Changing a minibinder against a class 3 adenylate cyclase

The binder covered a surface made of one long helix, the strands beside it and a few loops, with both hydrophobic and acidic side chains on show. That surface belongs to a class 3 adenylate cyclase from Peptostreptococcaceae, and the sequence used may be just one domain of the protein. None of these binders was made or assayed, so every structure and binding effect here is a computed prediction.

Target sequence: MNMQKYDKDKPRLVNSIVCAIDTLGFSQMISNSCESGYGDKLLREINYLINKNKQCIIPNKYSQGKIKIFTDNMVVAYPIKGDGEEELDEILQNVSEYQFNLALEGLFVRGGVSVGDFYINEDHK

The starting binder, 72 residues long: SILDKLKPGSVFIYKKLEGDNEKSILYRFENGILKSVFSGIRKTSKKPSEFKKADKVYDEMLKEYYPNYKIQ

The two are predicted to dock like this:
């Protein structure tokens, strides 16, 4: 019987809703800035904006959702309980909030959402 | 079930103002065709001007990735 959580002591695939999020045009913006001599400055500004706004997408500590964050992308996943409506709603609200806040700063973020067997472990940062 | 509607595909997510609420909407496309819509509503503390600014960005993303669909 699958417990509906990502267990670090007994890793196994869990039926999940998974959202992968990336910043559109990140590599092109960095490449263009490096040609003009502003590459490090742009990278720091983008990283600042992502870090400033990432709190809204971090799963609540009482939830079973987990997140891994990279420089320009992140993966958030929730084990599905029942029909998945609660988990989808949390992803929708959190991702739309993150996207909205970055849109106000002029950054485009895009995601993909899918359902399937998945495992994620936040302990290795 | 809602899970049967969450197939892999391109998604477009946006947030719009509805009175004192904000509505978060996810559109899922397959081969340019809208297949699924999910939404949720919560109270908002955001200003209408912030929604207008975000709408401009959403319109740019829609033209780039979903040219036959408009935010309503």
């Amino acid at each position: 019987m699958n417990m509906q959580k990502y267990d670090k002591d007994k890793p196994r695939l869990v039926n999940s809703i998974v959202c992968a999020i990336d910043t559109l045009g990140f590599s092109q913006m960095i490449s263009n800035s490096c040609e003009s001599g502003y590459g490090d400055k742009l990278l720091r500004e983008i990283n600042y904006l992502i870090n400033k706004n990432k709190q809204c997408i971090i799963p609540n500590k009482y939830s079973q959702g987990k997140i891994k964050i990279f420089t320009d992308n992140m993966v958030v996943a929730y084990p599905i309980k029942g029909d998945g409506e609660e988990e989808l709603d949390e992803i929708l609200q959190n991702v739309s909030e993150y996207q909205f806040n970055l849109a106000l700063e002029g950054l485009f973020v895009r995601g993909g959402v899918s359902v399937g067997d998945f495992y994620i472990n936040e302990d290795h940062k | 079930s809602i899970l049967d509607k969450l197939k892999p595909g391109s998604v477009f997510i946006y947030k719009k103002l509805e009175g004192d609420n904000e509505k978060s909407i996810l559109y899922r496309f397959e081969n340019g065709i809208l297949k699924s819509v999910f939404s949720g509503i919560r109270k908002t503390s955001k200003k209408p001007s912030e929604f207008k600014k975000a709408d401009k960005v959403y319109d740019e993303m829609l033209k780039e990735y979903y040219p036959n669909y408009k935010i309503q």

Every replacement was made in the binder, and each variant was built from the best design so far and compared with it.

1. I to F at position 2, together with E to D at position 22, left predicted binding about unchanged. In the binder's first loop, F2 kept the isoleucine's contact with target L88 and also reached E85. On the second strand, D22 still put a negative charge near target E97, so shortening the side chain probably did little to relieve repulsion. The starting design stayed in place.

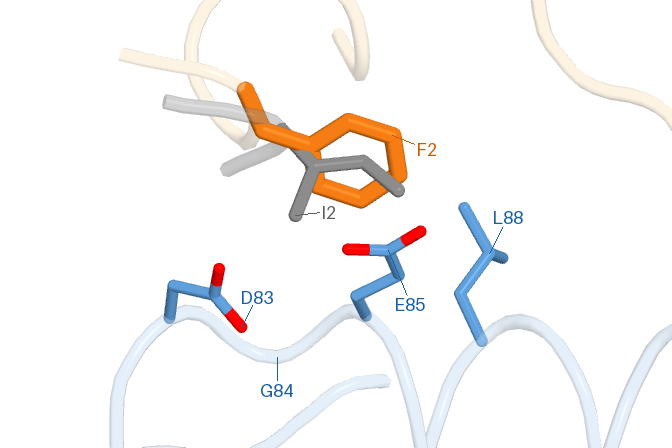
I to F at position 2 near target E85 and L88, with the old side chain in gray, the new one in orange and target residues in blue. These views use one predicted model apiece and draw its polar contacts as dashes; the text counts only contacts that most of the models share.

2. With L to V at both positions 6 and 26, the variant ranked far worse and was dropped. V6 still lay against target L88 and V115, and V26, on the second strand, met L92. The losses were elsewhere: binder S24 left L92, F38 left L88, and R42 lost its salt bridge to target D89. The shorter, branched side chains may have shifted the sheet, though neither can be blamed alone.

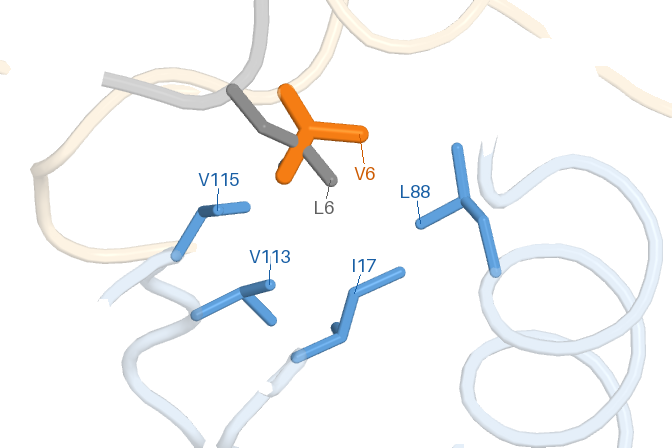
L to V at position 6, with target I17, L88, V113 and V115.

3. S to T at position 10 made no real difference to predicted binding. Neither residue held a lasting contact with the target from this loop, so the extra methyl group apparently had nothing to rest on. It was not kept.

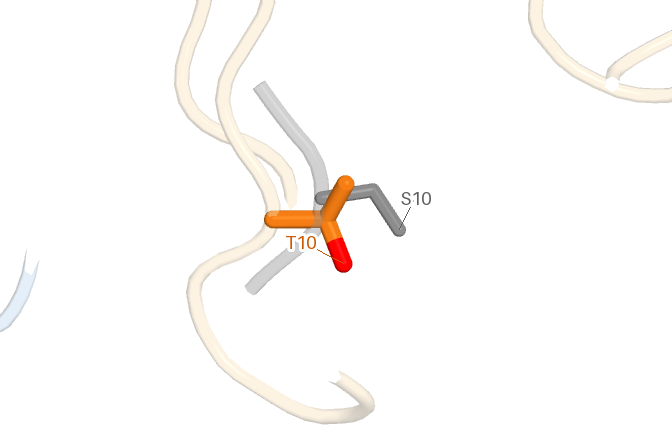
S to T at position 10, with no target residue close enough to draw.

4. Replacing I with M at position 13 and G with S at position 40 was predicted to stabilize the complex. On the first strand, I13 had touched target V95 and S96. The longer, flexible methionine reached L92, V95 and G111, keeping the backbone hydrogen bond to Q99. On the third strand, glycine had hardly met the target helix, whereas serine hydrogen-bonded to D89 and Q93. Either gain could have been responsible, and both replacements entered the best design so far.

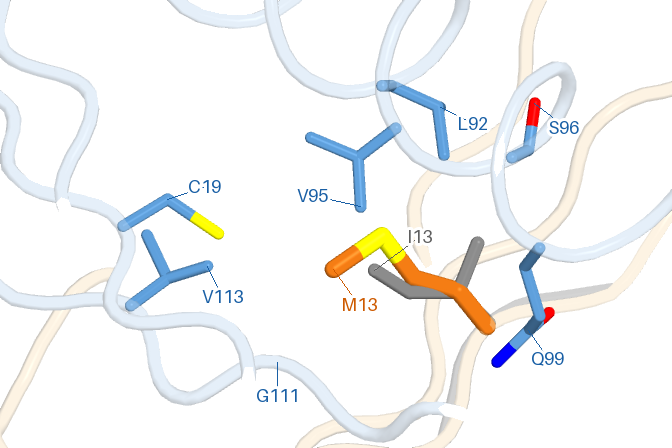
I to M at position 13, among target L92, V95, S96, Q99 and G111.

5. L to D at position 26, E to I at position 50 and F to Y at position 51 ranked much worse, and the binder could not be placed reliably. Previously L26 had rested on target L92, while E50 and F51 on the binder's helix covered F100, with E50 also touching L104. Burying an aspartate against leucine is a plausible cause, but the other replacements may have contributed. None was retained.

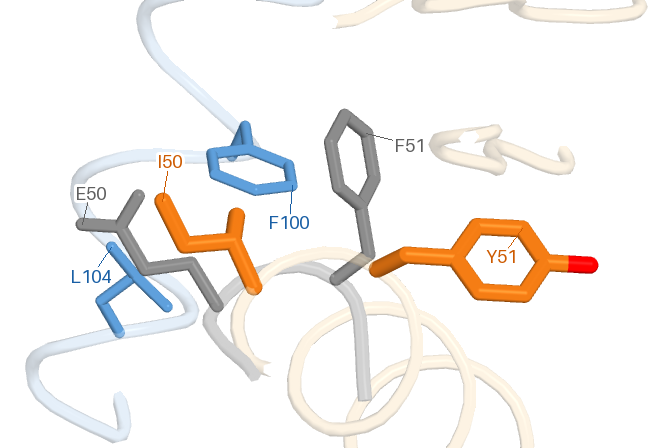
E to I at position 50 and F to Y at position 51, overlaid on the earlier design's pose beside target F100 and L104.

6. Predicted binding was weaker with V to I at position 11 and F to R at position 38. I11 kept valine's contacts with target G111, G112 and V113 and added a backbone hydrogen bond to G111. R38, on the third strand, touched L88 as phenylalanine had, reached L92 and formed salt bridges with E85 and D89. Meanwhile binder S40 and R42 both lost their bonds to D89, and S40 stopped packing on Q93. Those losses may have outweighed the gains, and the pair was set aside.

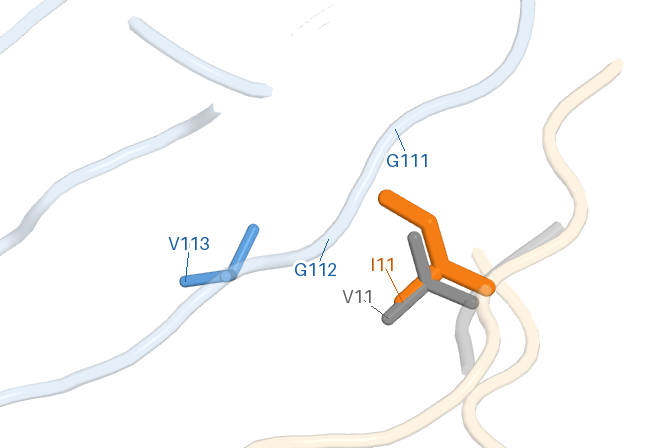
V to I at position 11, along target G111, G112 and V113.

7. S to P at position 24 and Y to D at position 66 were predicted to destabilize the complex severely, leaving no dependable binding arrangement. Binder S24 had touched target L92 and hydrogen-bonded to S96, while Y66 only grazed R110. Proline lacks both the hydroxyl and the backbone NH that strands use for pairing, which makes it the likelier culprit, although it was never tried alone. Both were discarded.

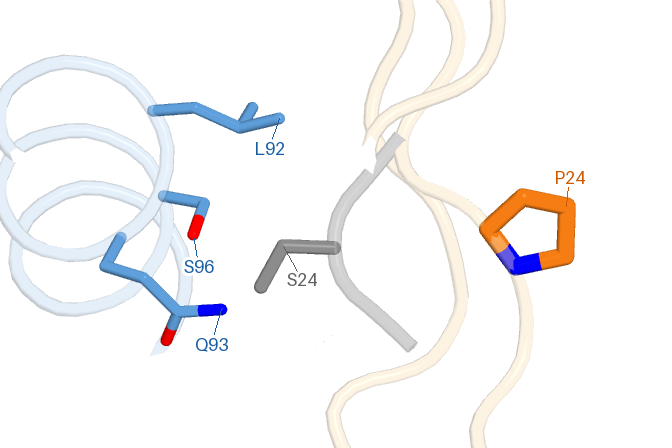
S to P at position 24, overlaid on the earlier design's pose near target L92, Q93 and S96.

8. The variant with S to A at position 40, R to F at position 42 and K to R at position 46 ranked far worse and went no further. A40 could not make serine's hydrogen bonds to target D89 and Q93, and F42 stayed against Q93 but gave up the salt bridge to D89. In the following loop, R46 preserved lysine's contacts with E97 and F100 and added a hydrogen bond to N101. Leaving D89 without these polar partners probably hurt, and binder K15 also lost its hydrogen bond to S96.

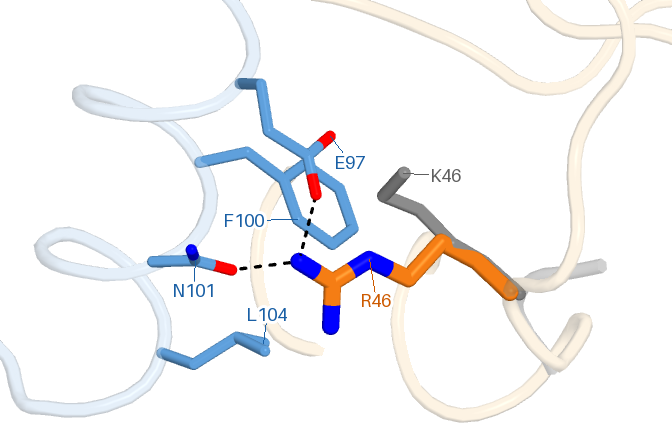
K to R at position 46, with target E97, F100, N101 and L104.

9. L to H at position 6, F to A at position 51 and Y to T at position 58 greatly reduced predicted binding, and the modelled placement became uncertain. L6 had lain against target L88 and V115, F51 against F100, and Y58 against Q99. A more polar loop residue and two much smaller helix residues plausibly weakened packing at both ends of the interface. The original residues stayed.

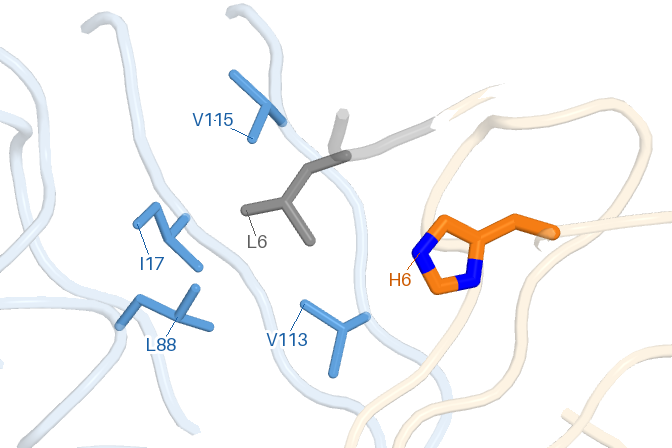
L to H at position 6, overlaid on the earlier design's pose near target L88, V113 and V115.

10. Combining L to V at position 3, K to E at position 15 and F to I at position 51 gave a far worse ranking, with no trustworthy model of the complex. L3 had touched target I80 and D83, and F51 had touched F100. K15, on the first strand, had hydrogen-bonded to S96 and paired with E97. Glutamate would turn that attraction into repulsion, though its share of the damage is unknown. This variant was abandoned.

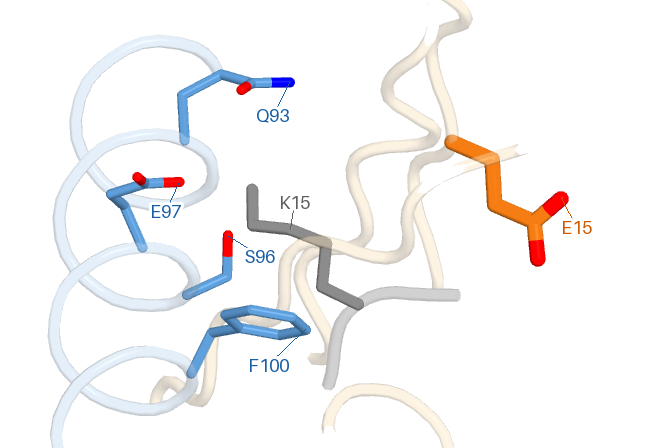
K to E at position 15, overlaid on the earlier design's pose near target S96, E97 and F100.

11. S to T at position 39, K to Y at position 53 and M to F at position 61 ranked worse and were not adopted. T39, like serine, only brushed target L92. On the binder's helix, F61 kept methionine's contact with F108 and added target L24, while Y53 stayed against L104 but lost lysine's hydrogen bond to its backbone. Binder V11 also slipped off V113. The added aromatic bulk apparently did not make up for these losses.

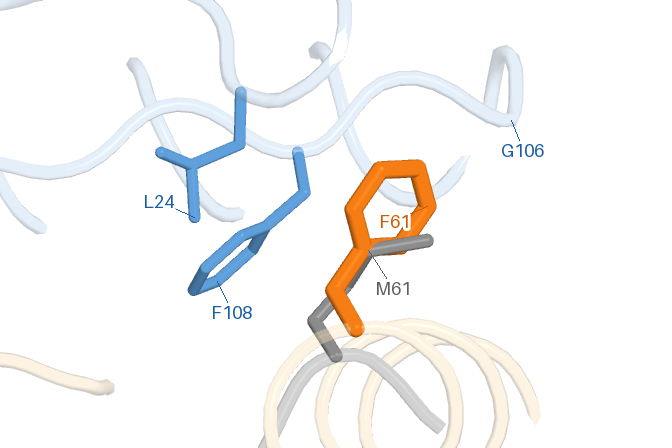
M to F at position 61, beside target L24, G106 and F108.

12. For E to S at position 22, predicted binding was essentially unchanged. Serine removed the negative charge near target E97 and made no stable contact of its own. Binder S40 and K46 gained hydrogen bonds to Q93 and N101, respectively, with no clear benefit. The repulsion was presumably mild, and E22 remained.

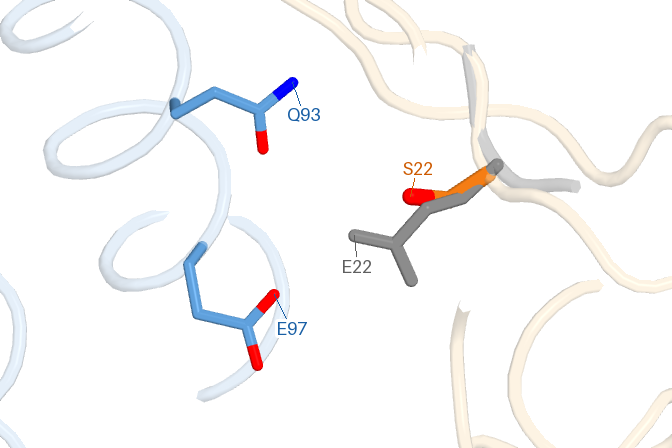
E to S at position 22, near target Q93 and E97.

13. R to L at position 42, on its own, weakened predicted binding. Leucine still lay against target Q93 but could not form the salt bridge to D89, and a new contact between binder L6 and target V113 did not compensate. This suggested that the positive charge was useful beside the acidic part of the helix, and R42 stayed.

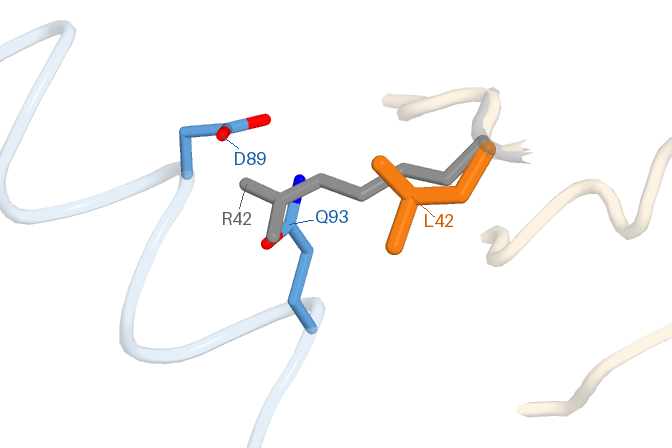
R to L at position 42, with target D89 and Q93.

14. Predicted binding fell sharply with L to I at position 6 and K to F at position 15. I6 lost leucine's packing on target L88 and V115 and merely grazed S114. F15 still covered S96, E97 and F100, but without lysine's hydrogen bond or salt bridge. Binder R42 switched from D89 to E97. Both positions had given up interactions, so either could explain the result, and neither replacement was kept.

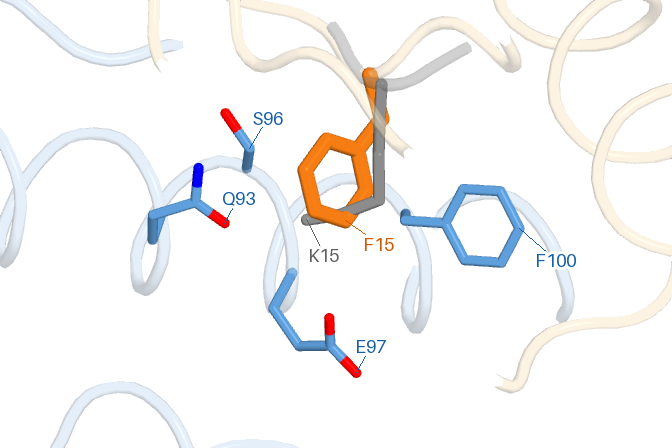
K to F at position 15, against target S96, E97 and F100.

15. Y to I at position 14 improved predicted binding and produced a new best design so far. Both side chains had only marginal contact with target S96 and Q99, so direct contacts did not explain it. Nearby, binder L6 gained packing on target V113, F12 on R110 and M13 on I91, while S40 lost its packing on Q93. Isoleucine favors strand conformations and may have helped seat the first strand.

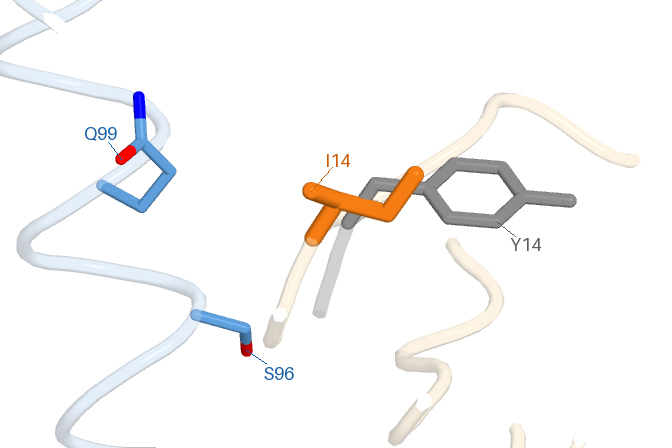
Y to I at position 14, near target S96 and Q99.

16. L to Y at position 26 ranked about level with the best design so far. Leucine by now only skimmed target L88, L92 and V113, whereas the larger tyrosine settled against V113. Binder V11 lost its packing on G111 and F38 its contact with D89, perhaps cancelling that gain. L26 was retained.

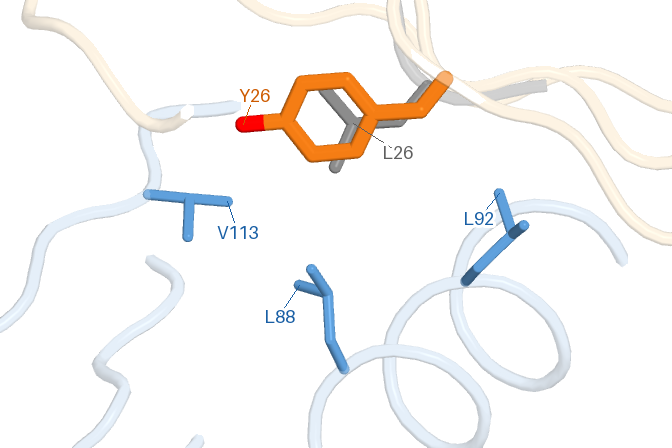
L to Y at position 26, with target L88, L92 and V113.

17. Replacing P with D at position 8 was predicted to destabilize the complex. Neither residue touched the target consistently, yet binder F12 came away from target R110, and F38 from D89 and L92. The effect was probably indirect, since proline's rigidity may help shape the loop leading into the first strand. P8 stayed.

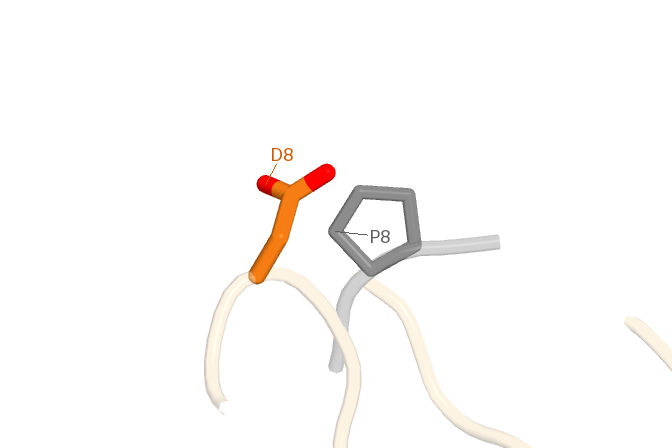
P to D at position 8, with no target residue within drawing range.

18. With S to T at position 10, F to R at position 38 and S to L at position 40, predicted binding was stronger, and all three were kept. T10 rested on target R110, which serine had scarcely reached. R38 preserved the packing on L88 and L92 and added salt bridges to E85 and D89, while binder R42 let go of D89. L40 traded serine's hydrogen bonds for packing on D89, L92 and Q93. R38 had ranked worse in variant 6, alongside I11 and S40, so it may suit a neighbor that does not compete for D89. No variant isolated that effect.

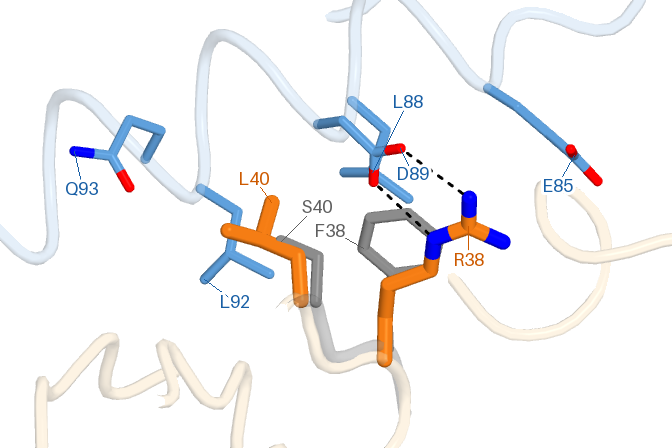
F to R at position 38 and S to L at position 40, facing target E85, L88, D89, L92 and Q93.

Variant 18 was the best design overall, ranking far better than the start, with a confidently modelled interface. It differed from the start by T10, M13, I14, R38 and L40.

Final sequence: SILDKLKPGTVFMIKKLEGDNEKSILYRFENGILKSVRSLIRKTSKKPSEFKKADKVYDEMLKEYYPNYKIQ

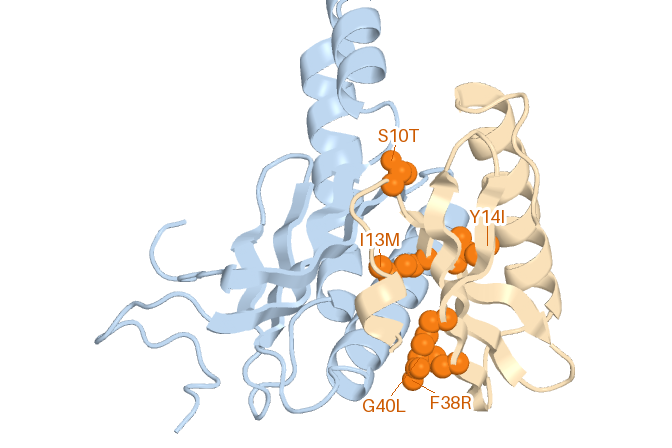
The whole final complex, with the target in pale blue, the binder in pale orange and side chains that differ from the start as orange spheres.

For this target, the predictions favored hydrophobic cover over the helix and neighboring strands. Binder L6 served target L88, V113 and V115, M13 reached I91, L92 and V95, and L40 lay over L92, while V11 bonded backbone to backbone with G111. At the other end, binder F51 sat on target F100, with Y58 and M61 on F108. Isoleucine was preferred to tyrosine at position 14, and proline to aspartate at position 8, apparently for their effects on the binder's shape.

The predictions also favored positive partners for the target's acids: K15 and K46 for E97, and an arginine for D89, supplied first by R42 and finally by R38, which also paired with E85. Binder S24 and K53 added hydrogen bonds to target S96 and the L104 backbone. They disfavored leaving D89 without its salt bridge. Variants that replaced L6, K15 or F51, or put proline at position 24 or aspartate at position 26, all ranked far worse, though each carried other replacements, so those are best read as risks to avoid rather than isolated causes.